# Nanobody mutations at the BamE interface

The target was outer membrane protein assembly factor BamE from Alphaproteobacteria.

Target sequence: MRHALIITAAAMALAACATSEGYRQQTEQFLGAHADTLIVEFGSPMSRDRLSDGSEVWTYQSRERRFQPGGYRSVPRERRITYRDSEGRRRERTEQYTDTVYEPPREWTVECETRFILSPDRRVTDFRFQGEGCVAPEIY

Starting nanobody: QLQLVESGGGLVQAGGSMRLSCAASRNIEYYEVGWHRQAPGKQRELVAKIFLTSFDYADSVKGRFTISRDNTKNTVYLQMNSLKVEDTAVYYCAAKNFMTSKEYWGQGTQVTVSS

Predicted starting complex, target first:
């Protein structure tokens, strides 16, 4: 099929974030596709269920390790100090300073489950997904 | 199922440039593709990865290395500029399917940076 994508890259530079909306956008490109496309792109599903109306549900699942490196972070803070002005009167002012906080590294696993609904002639008519790992960069 | 073949490695002088290629046996549009490296006596580390419009780089290579992809050739590239001796390693291409997280690895290509 034809996709005439004209991408004007504003080359500045922020890495595109992976979001659940991005996952939805990438996955919706398979609406109307024949199930063979799913096999070619993703392989055999983890499970296939046939519904009473002859439609099918194909389930895919993924696991991904996530890692957040440790490091030091500068945190702006305030403190109140007391001083005497030129007339000897007691005064307060807020003084700003920078504190340093250590954050240890973290590692965890996220999962994503994607279910495709196929018509009786094995074309994708709908999909659902759930899980923290269901993220992809947004299209645009 | 998916085969990956790296090419483009070899010997280069420090400060020089080199481009690695990772050719896939089929369409890799829906794969996260990464370059990893392993220097002698060290653990394998991620160097750069690309998935659709998303890119990420290890801090040690930011500004010097660029990952790119040509889906019409099923190929991912790693352009390496301002090479340093510490960039010496075997470089591996890996691809992970975004729907299933199944990973495929190439056999690697040696990059040697001489001073």
């Amino acid at each position: 099929m034809r996709h005439a994508l004209i991408i004007t890259a504003a080359a500045m530079a922020l890495a595109a974030c992976a979001t659940s909306e991005g996952y939805r956008q990438q996955t919706e490109q398979f609406l109307g596709a024949h199930a063979d496309t799913l096999i070619v792109e993703f392989g055999s599903p983890m499970s296939r269920d046939r519904l009473s109306d002859g439609s099918e549900v194909w389930t895919y699942q993924s696991r991904e390790r996530r890692f957040q490196p440790g490091g030091y972070r500068s945190v702006p803070r305030e403190r109140r100090i007391t001083y005497r002005d030129s007339e000897g009167r007691r005064r307060e002012r807020t003084e700003q300073y920078t504190d340093t906080v250590y954050e240890p590294p973290r590692e965890w696993t996220v999962e994503c489950e994607t279910r495709f609904i196929l018509s009786p002639d094995r074309r994708v008519t709908d999909f659902r997904f759930q899980g923290e790992g269901c993220v992809a960069p947004e299209i645009y | 199922q998916l085969q990956l073949v790296e090419s483009g490695g070899g010997l280069v002088q420090a400060g020089g440039s080199m481009r690695l290629s990772c050719a896939a046996s089929r369409n890799i549009e829906y794969y996260e593709v990464g370059w990893h490296r392993q220097a002698p006596g060290k653990q394998r580390e991620l160097v750069a990865k690309i998935f659709l419009t998303s890119f990420d780089y290890a801090d040690s290579v930011k500004g010097r290395f660029t990952i790119s992809r040509d889906n019409t050739k099923n190929t991912v590239y790693l352009q390496m500029n301002s090479l340093k001796v510490e960039d010496t390693a075997v470089y591996y291409c890996a691809a992970k399917n975004f729907m299933t997280s199944k990973e495929y690895w190439g056999q690697g290509t040696q990059v040697t940076v001489s001073s």

All structures and mutation effects here were computed, and none was measured in a lab.

## p.Met99Pro

The mutation p.Met99Pro in CDR3 (numbered sequentially along the chain) was predicted to destabilize the complex severely. Met99 had nestled among target Tyr23, Thr27, Phe42, Tyr60, Thr114 and Phe116, while the proline design could not be placed reliably. Proline probably reached too little of this aromatic pocket, and may also have distorted the loop.

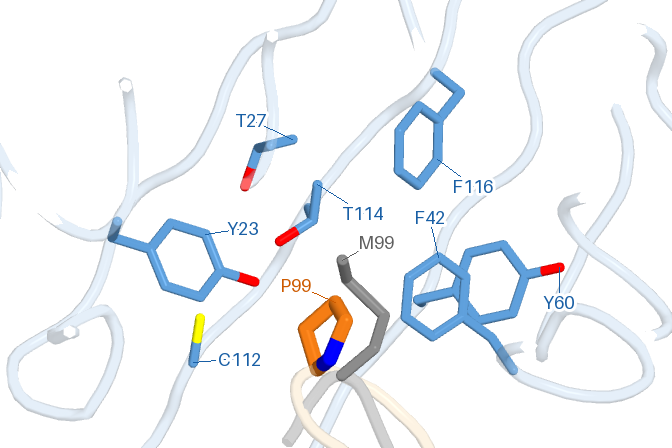
Close-up of p.Met99Pro, with the old side chain gray, the new one orange, and target residues including Tyr23, Phe42 and Tyr60 blue. In every panel, a dashed line is a polar contact in that particular model; some don't hold up in repeat predictions, and the text doesn't count them.

## p.Phe51Asn/p.Thr53Asn/p.Lys96Ala

For p.Phe51Asn/p.Thr53Asn/p.Lys96Ala, the predicted effect was strongly negative. In CDR2, Phe51 had rested against target Ala136 and Pro137, and Thr53 had grazed Ala16 and Pro137. Lys96 in CDR3 had formed a salt bridge with target Glu64. No trustworthy binding mode emerged, and the cost could not be divided among the mutations.

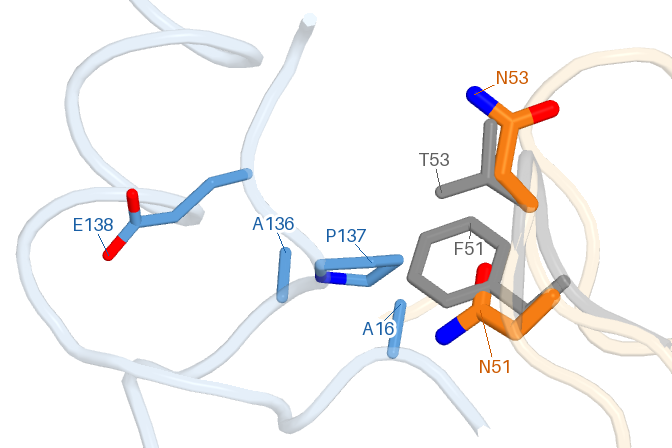
The p.Phe51Asn/p.Thr53Asn mutations overlaid on the parent pose, near target Ala16, Ala136, Pro137 and Glu138.

## p.Phe51Thr

On its own, p.Phe51Thr was predicted to destabilize the complex greatly. The nanobody's placement became uncertain without the ring against target Ala136 and Pro137. Aromatic rings stack well on proline, and a small polar threonine probably could not cover that surface.

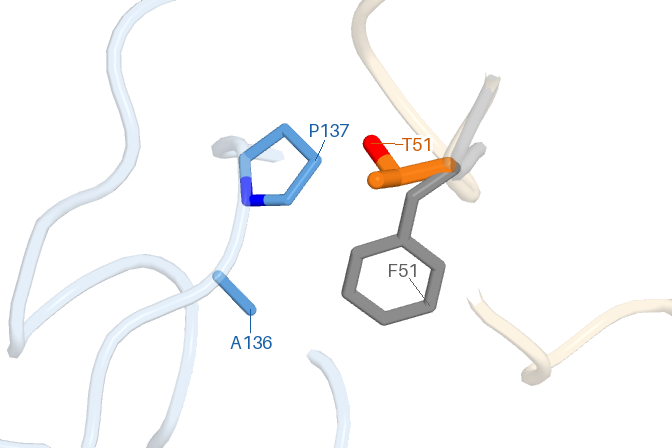
The p.Phe51Thr mutation superimposed on the parent pose, beside target Ala136 and Pro137.

## p.Phe55Arg

In CDR2, p.Phe55Arg had a negative predicted effect. Phe55 had only brushed target Ala15, and arginine found no lasting partner. Hydrogen bonds from binder Ser54 and Ser101 to the target backbone at Ala16 and Arg63 also disappeared, suggesting an indirect cost.

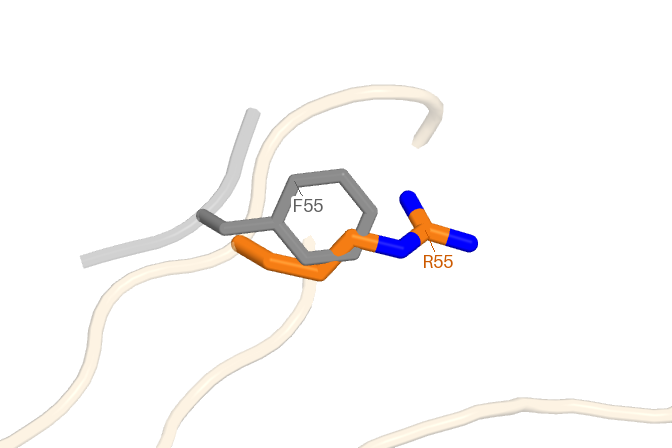
The p.Phe55Arg site, with no target residue near enough to draw.

## p.Thr53Ser

Predicted stability was essentially unchanged by p.Thr53Ser, so the parent sequence stayed. Serine kept the glancing CDR2 contacts with target Ala16 and Pro137 and added equally faint ones with Leu14 and Ala15. Threonine's methyl group apparently contributed little.

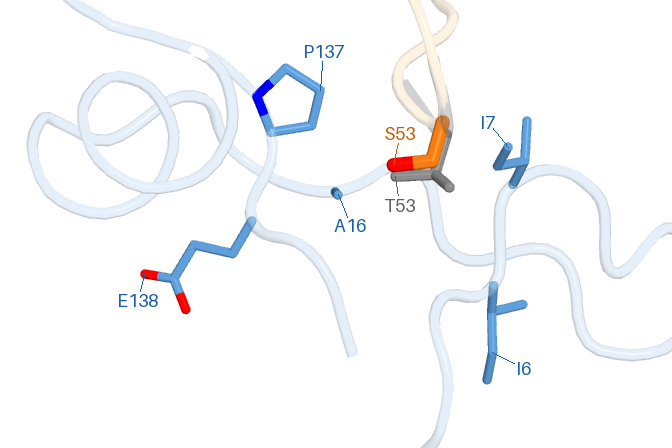
The p.Thr53Ser mutation with target Ile6, Ile7, Ala16, Pro137 and Glu138.

## p.Glu29Lys

The CDR1 charge reversal p.Glu29Lys was predicted to stabilize the complex, and it entered the parent sequence. Glutamate had made no consistent contact, while lysine lightly touched target Gln29. Elsewhere, binder Phe51 traded target Ala136 for Gln26, binder Thr100 gained target Phe42, and binder Glu32 no longer sat near the like charge of target Glu64. Lysine may have suited a site bearing several glutamates, since its faint contact explained little.

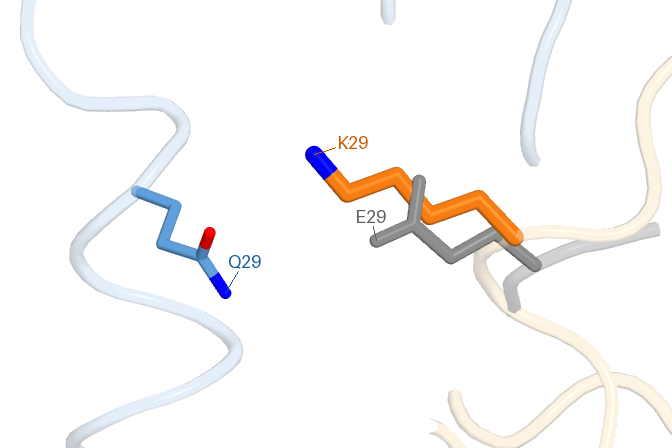
The p.Glu29Lys mutation beside target Gln29.

## p.Phe98Met

With p.Phe98Met in CDR3, the predicted effect was positive, and this design became the parent sequence. Methionine retained phenylalanine's packing against target Tyr23 and Phe42 but not Gln26. Binder Tyr30 gained target Phe42, and binder Phe51 returned to Ala136, yet the salt bridge from binder Lys96 was lost. A flexible side chain may have let its neighbors settle, but the contacts did not clearly account for the gain.

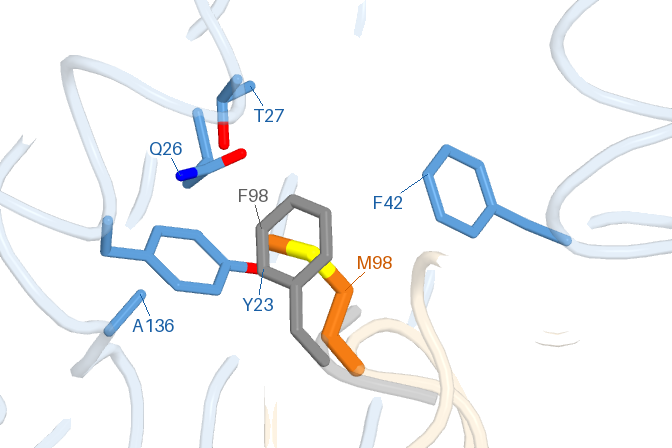
The p.Phe98Met mutation among target Tyr23, Gln26, Thr27, Phe42 and Ala136.

## p.Phe51Ser

A large negative effect was predicted for p.Phe51Ser. Serine kept none of the ring's packing against target Ala136 and Pro137, and binder Ser54 and Met98 also lost contacts. New hydrogen bonds to the backbone of target Glu41 did not compensate. As with threonine, missing nonpolar bulk was the likely problem.

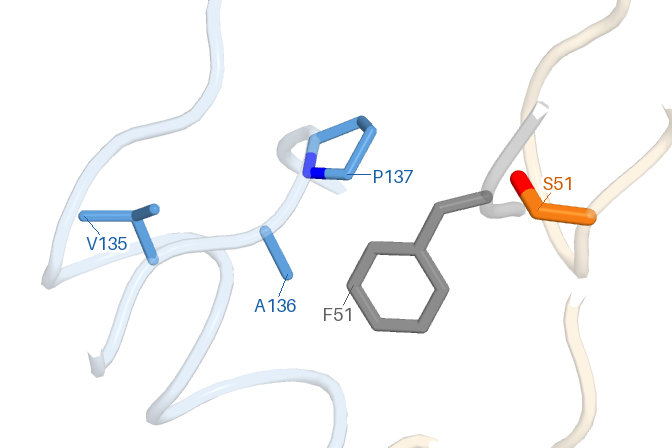
The p.Phe51Ser mutation facing target Val135, Ala136 and Pro137.

## p.Ser101Glu

The CDR3 mutation p.Ser101Glu was predicted to destabilize the complex sharply. Serine had hydrogen-bonded to the backbone of target Arg63, and the glutamate design gave no dependable arrangement. The longer acidic side chain may have crowded that strand or been repelled by target Glu64.

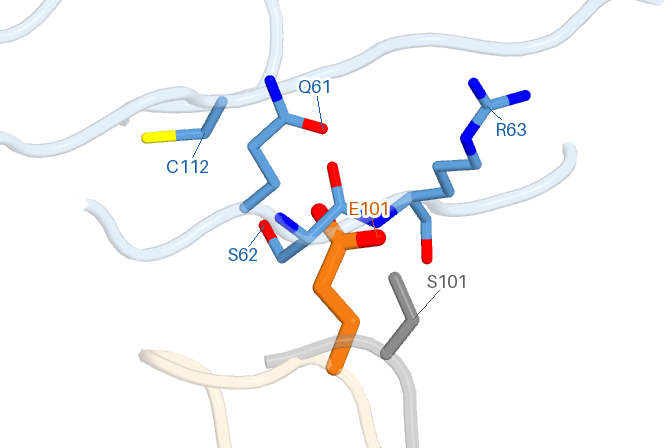
The p.Ser101Glu mutation laid onto the parent pose, near target Gln61, Ser62, Arg63 and Cys112.

## p.Ser101Ala

At the same position, p.Ser101Ala had a roughly neutral predicted effect and was not kept. Alanine gave up the hydrogen bond but lay against target Ser62 and Glu64, and binder Lys96 regained its salt bridge. The hydroxyl therefore seemed replaceable, pointing to size or charge as glutamate's problem.

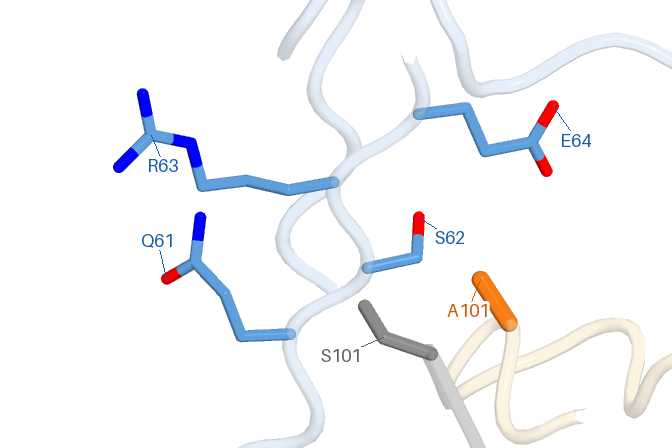
The p.Ser101Ala mutation alongside target Gln61, Ser62, Arg63 and Glu64.

## p.Phe55Thr/p.Met98Phe/p.Met99Ile

Together, p.Phe55Thr/p.Met98Phe/p.Met99Ile were predicted to destabilize the complex. Phe55 had by now lain along target Ala13 to Ala15, whereas threonine only skimmed Ala16. Phe98 added contacts with target Gln26 and Phe30. Ile99 kept target Tyr23, Phe42 and Tyr60 but lost Thr114, Phe116 and a backbone hydrogen bond with Gln61. Branched isoleucine may have underfilled the pocket, although this design did not isolate it.

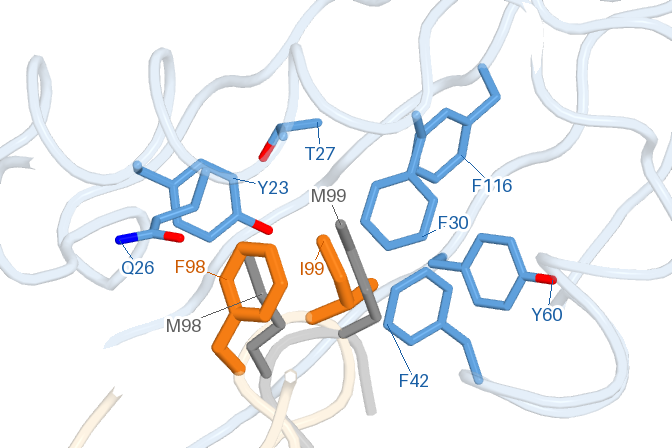
The p.Met98Phe/p.Met99Ile mutations with target residues including Tyr23, Phe42, Tyr60 and Phe116.

## p.Tyr31Leu/p.Met99Gln/p.Thr100Ser

The prediction for p.Tyr31Leu/p.Met99Gln/p.Thr100Ser was strongly negative. Tyr31 in CDR1 had scarcely reached target Glu41, while Met99 had filled the pocket and Thr100 had leaned on target Tyr60. The new design had no credible pose. Burying a polar glutamine among aromatic rings was a plausible cost, but the other mutations may have contributed.

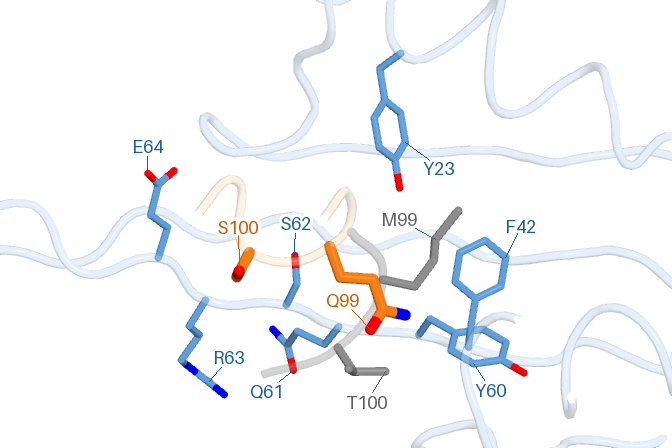
The p.Met99Gln/p.Thr100Ser mutations near target Tyr23, Phe42 and Tyr60 through Glu64.

## p.Tyr30Ile/p.Leu52Asn/p.Ser54Tyr

Severe destabilization was predicted for p.Tyr30Ile/p.Leu52Asn/p.Ser54Tyr, which spanned CDR1 and CDR2. Tyr30 had covered target Phe30, Glu41 and Phe42, Leu52 had met target Gln26 and Pro137, and Ser54 had hydrogen-bonded to the backbone of target Ala16. The resulting geometry was too uncertain to interpret. Losing a ring, adding polarity or introducing bulk could each have mattered.

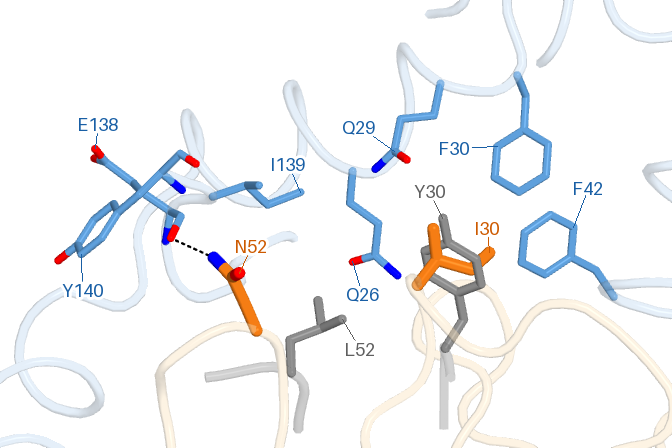
The p.Tyr30Ile/p.Leu52Asn mutations with target residues including Gln26, Phe30, Phe42 and Glu138.

## p.Tyr30Phe/p.Leu52Gly/p.Met98Phe

The combination p.Tyr30Phe/p.Leu52Gly/p.Met98Phe was predicted to stabilize the complex and became the parent sequence. Binder Phe30 kept a ring against target Phe30 and Glu41, Gly52 gave up leucine's contacts, and the restored Phe98 reached target Gln26 as well as Tyr23 and Phe42.

Binder Arg26 gained a salt bridge with target Glu41, and binder Lys29 a hydrogen bond to target Gln29, although Ser54 lost its hydrogen bond. Removing leucine may have let the loops reseat, but no single mutation could be credited.

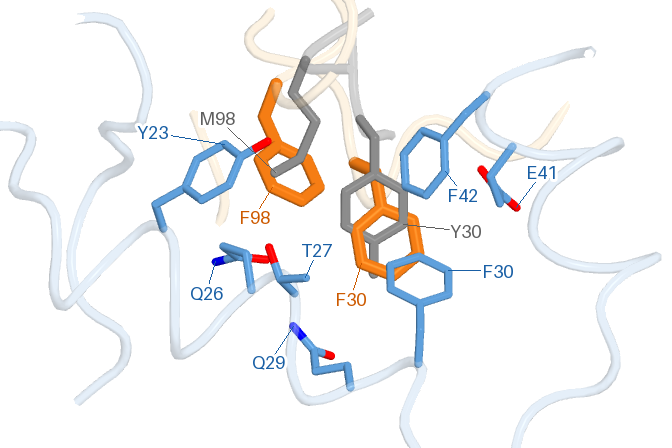
The p.Tyr30Phe/p.Met98Phe mutations against target residues including Tyr23, Gln26, Phe30, Glu41 and Phe42.

## p.Phe55Thr

Tested alone, p.Phe55Thr made little predicted difference, and the parent sequence kept phenylalanine. Packing against target Leu14 gave way to a slight touch on Ala16. The ring seemed dispensable in this background, so arginine's earlier penalty may have reflected its charge or length.

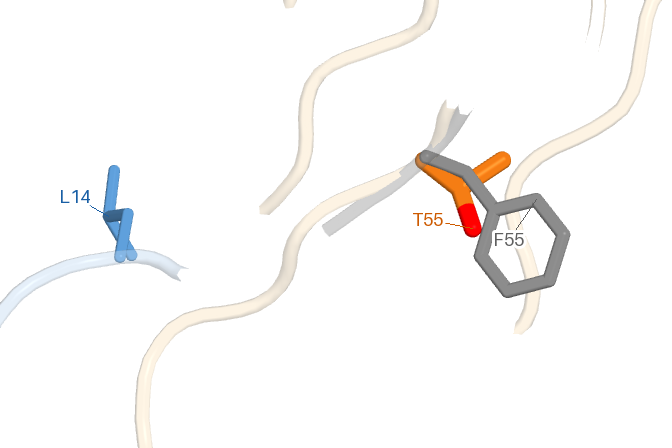
The p.Phe55Thr mutation next to target Leu14.

## p.Met99Phe

The predicted effect of p.Met99Phe was strongly negative. Phenylalanine still contacted target Phe42, Tyr60, Thr114 and Phe116, exchanging Thr27 for Tyr23. However, binder Asn97 lost its hydrogen bond to the backbone of target Glu41, and binder Ser54 left target Pro137. The rigid ring may have occupied the pocket at the expense of the surrounding fit.

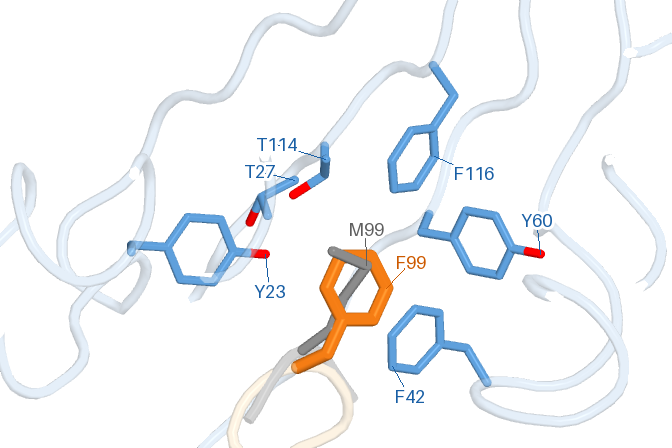
The p.Met99Phe mutation amid target Tyr23, Thr27, Phe42, Tyr60, Thr114 and Phe116.

## Overall design and what BamE favored

The best design carried p.Glu29Lys/p.Tyr30Phe/p.Leu52Gly relative to the start, with position 98 back at phenylalanine. Its interface was confidently modelled, and the combined predicted effect was strongly positive.

Final nanobody: QLQLVESGGGLVQAGGSMRLSCAASRNIKFYEVGWHRQAPGKQRELVAKIFGTSFDYADSVKGRFTISRDNTKNTVYLQMNSLKVEDTAVYYCAAKNFMTSKEYWGQGTQVTVSS

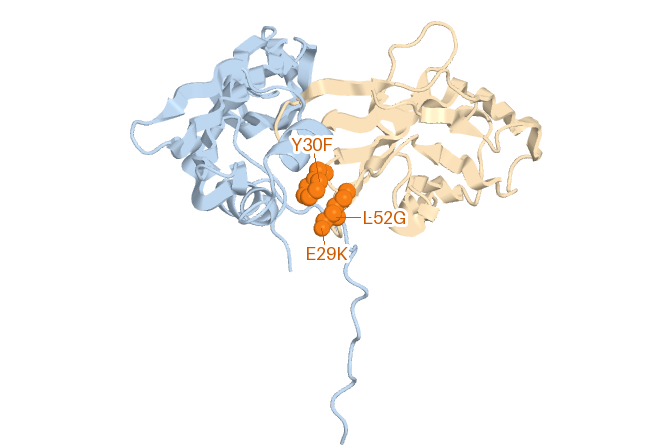
The whole final complex, with BamE pale blue, the nanobody pale orange and side chains differing from the start as orange spheres.

The predictions favored two nonpolar anchors on the binder: a slender, flexible Met99 in the pocket lined by target Phe42, Tyr60 and Phe116, and an aromatic Phe51 against target Pro137. Around them, they favored a ring at binder position 30 and phenylalanine or methionine at 98. The best design also paired binder Arg26, Lys29 and Lys96 with target Glu41, Gln29 and Glu64, respectively.

The binder tolerated serine at 53, threonine at 55, alanine at 101 and, in combination, glycine at 52. The predictions argued against small polar residues at 51, arginine at 55, glutamate at 101 and replacing Met99, even with hydrophobic phenylalanine.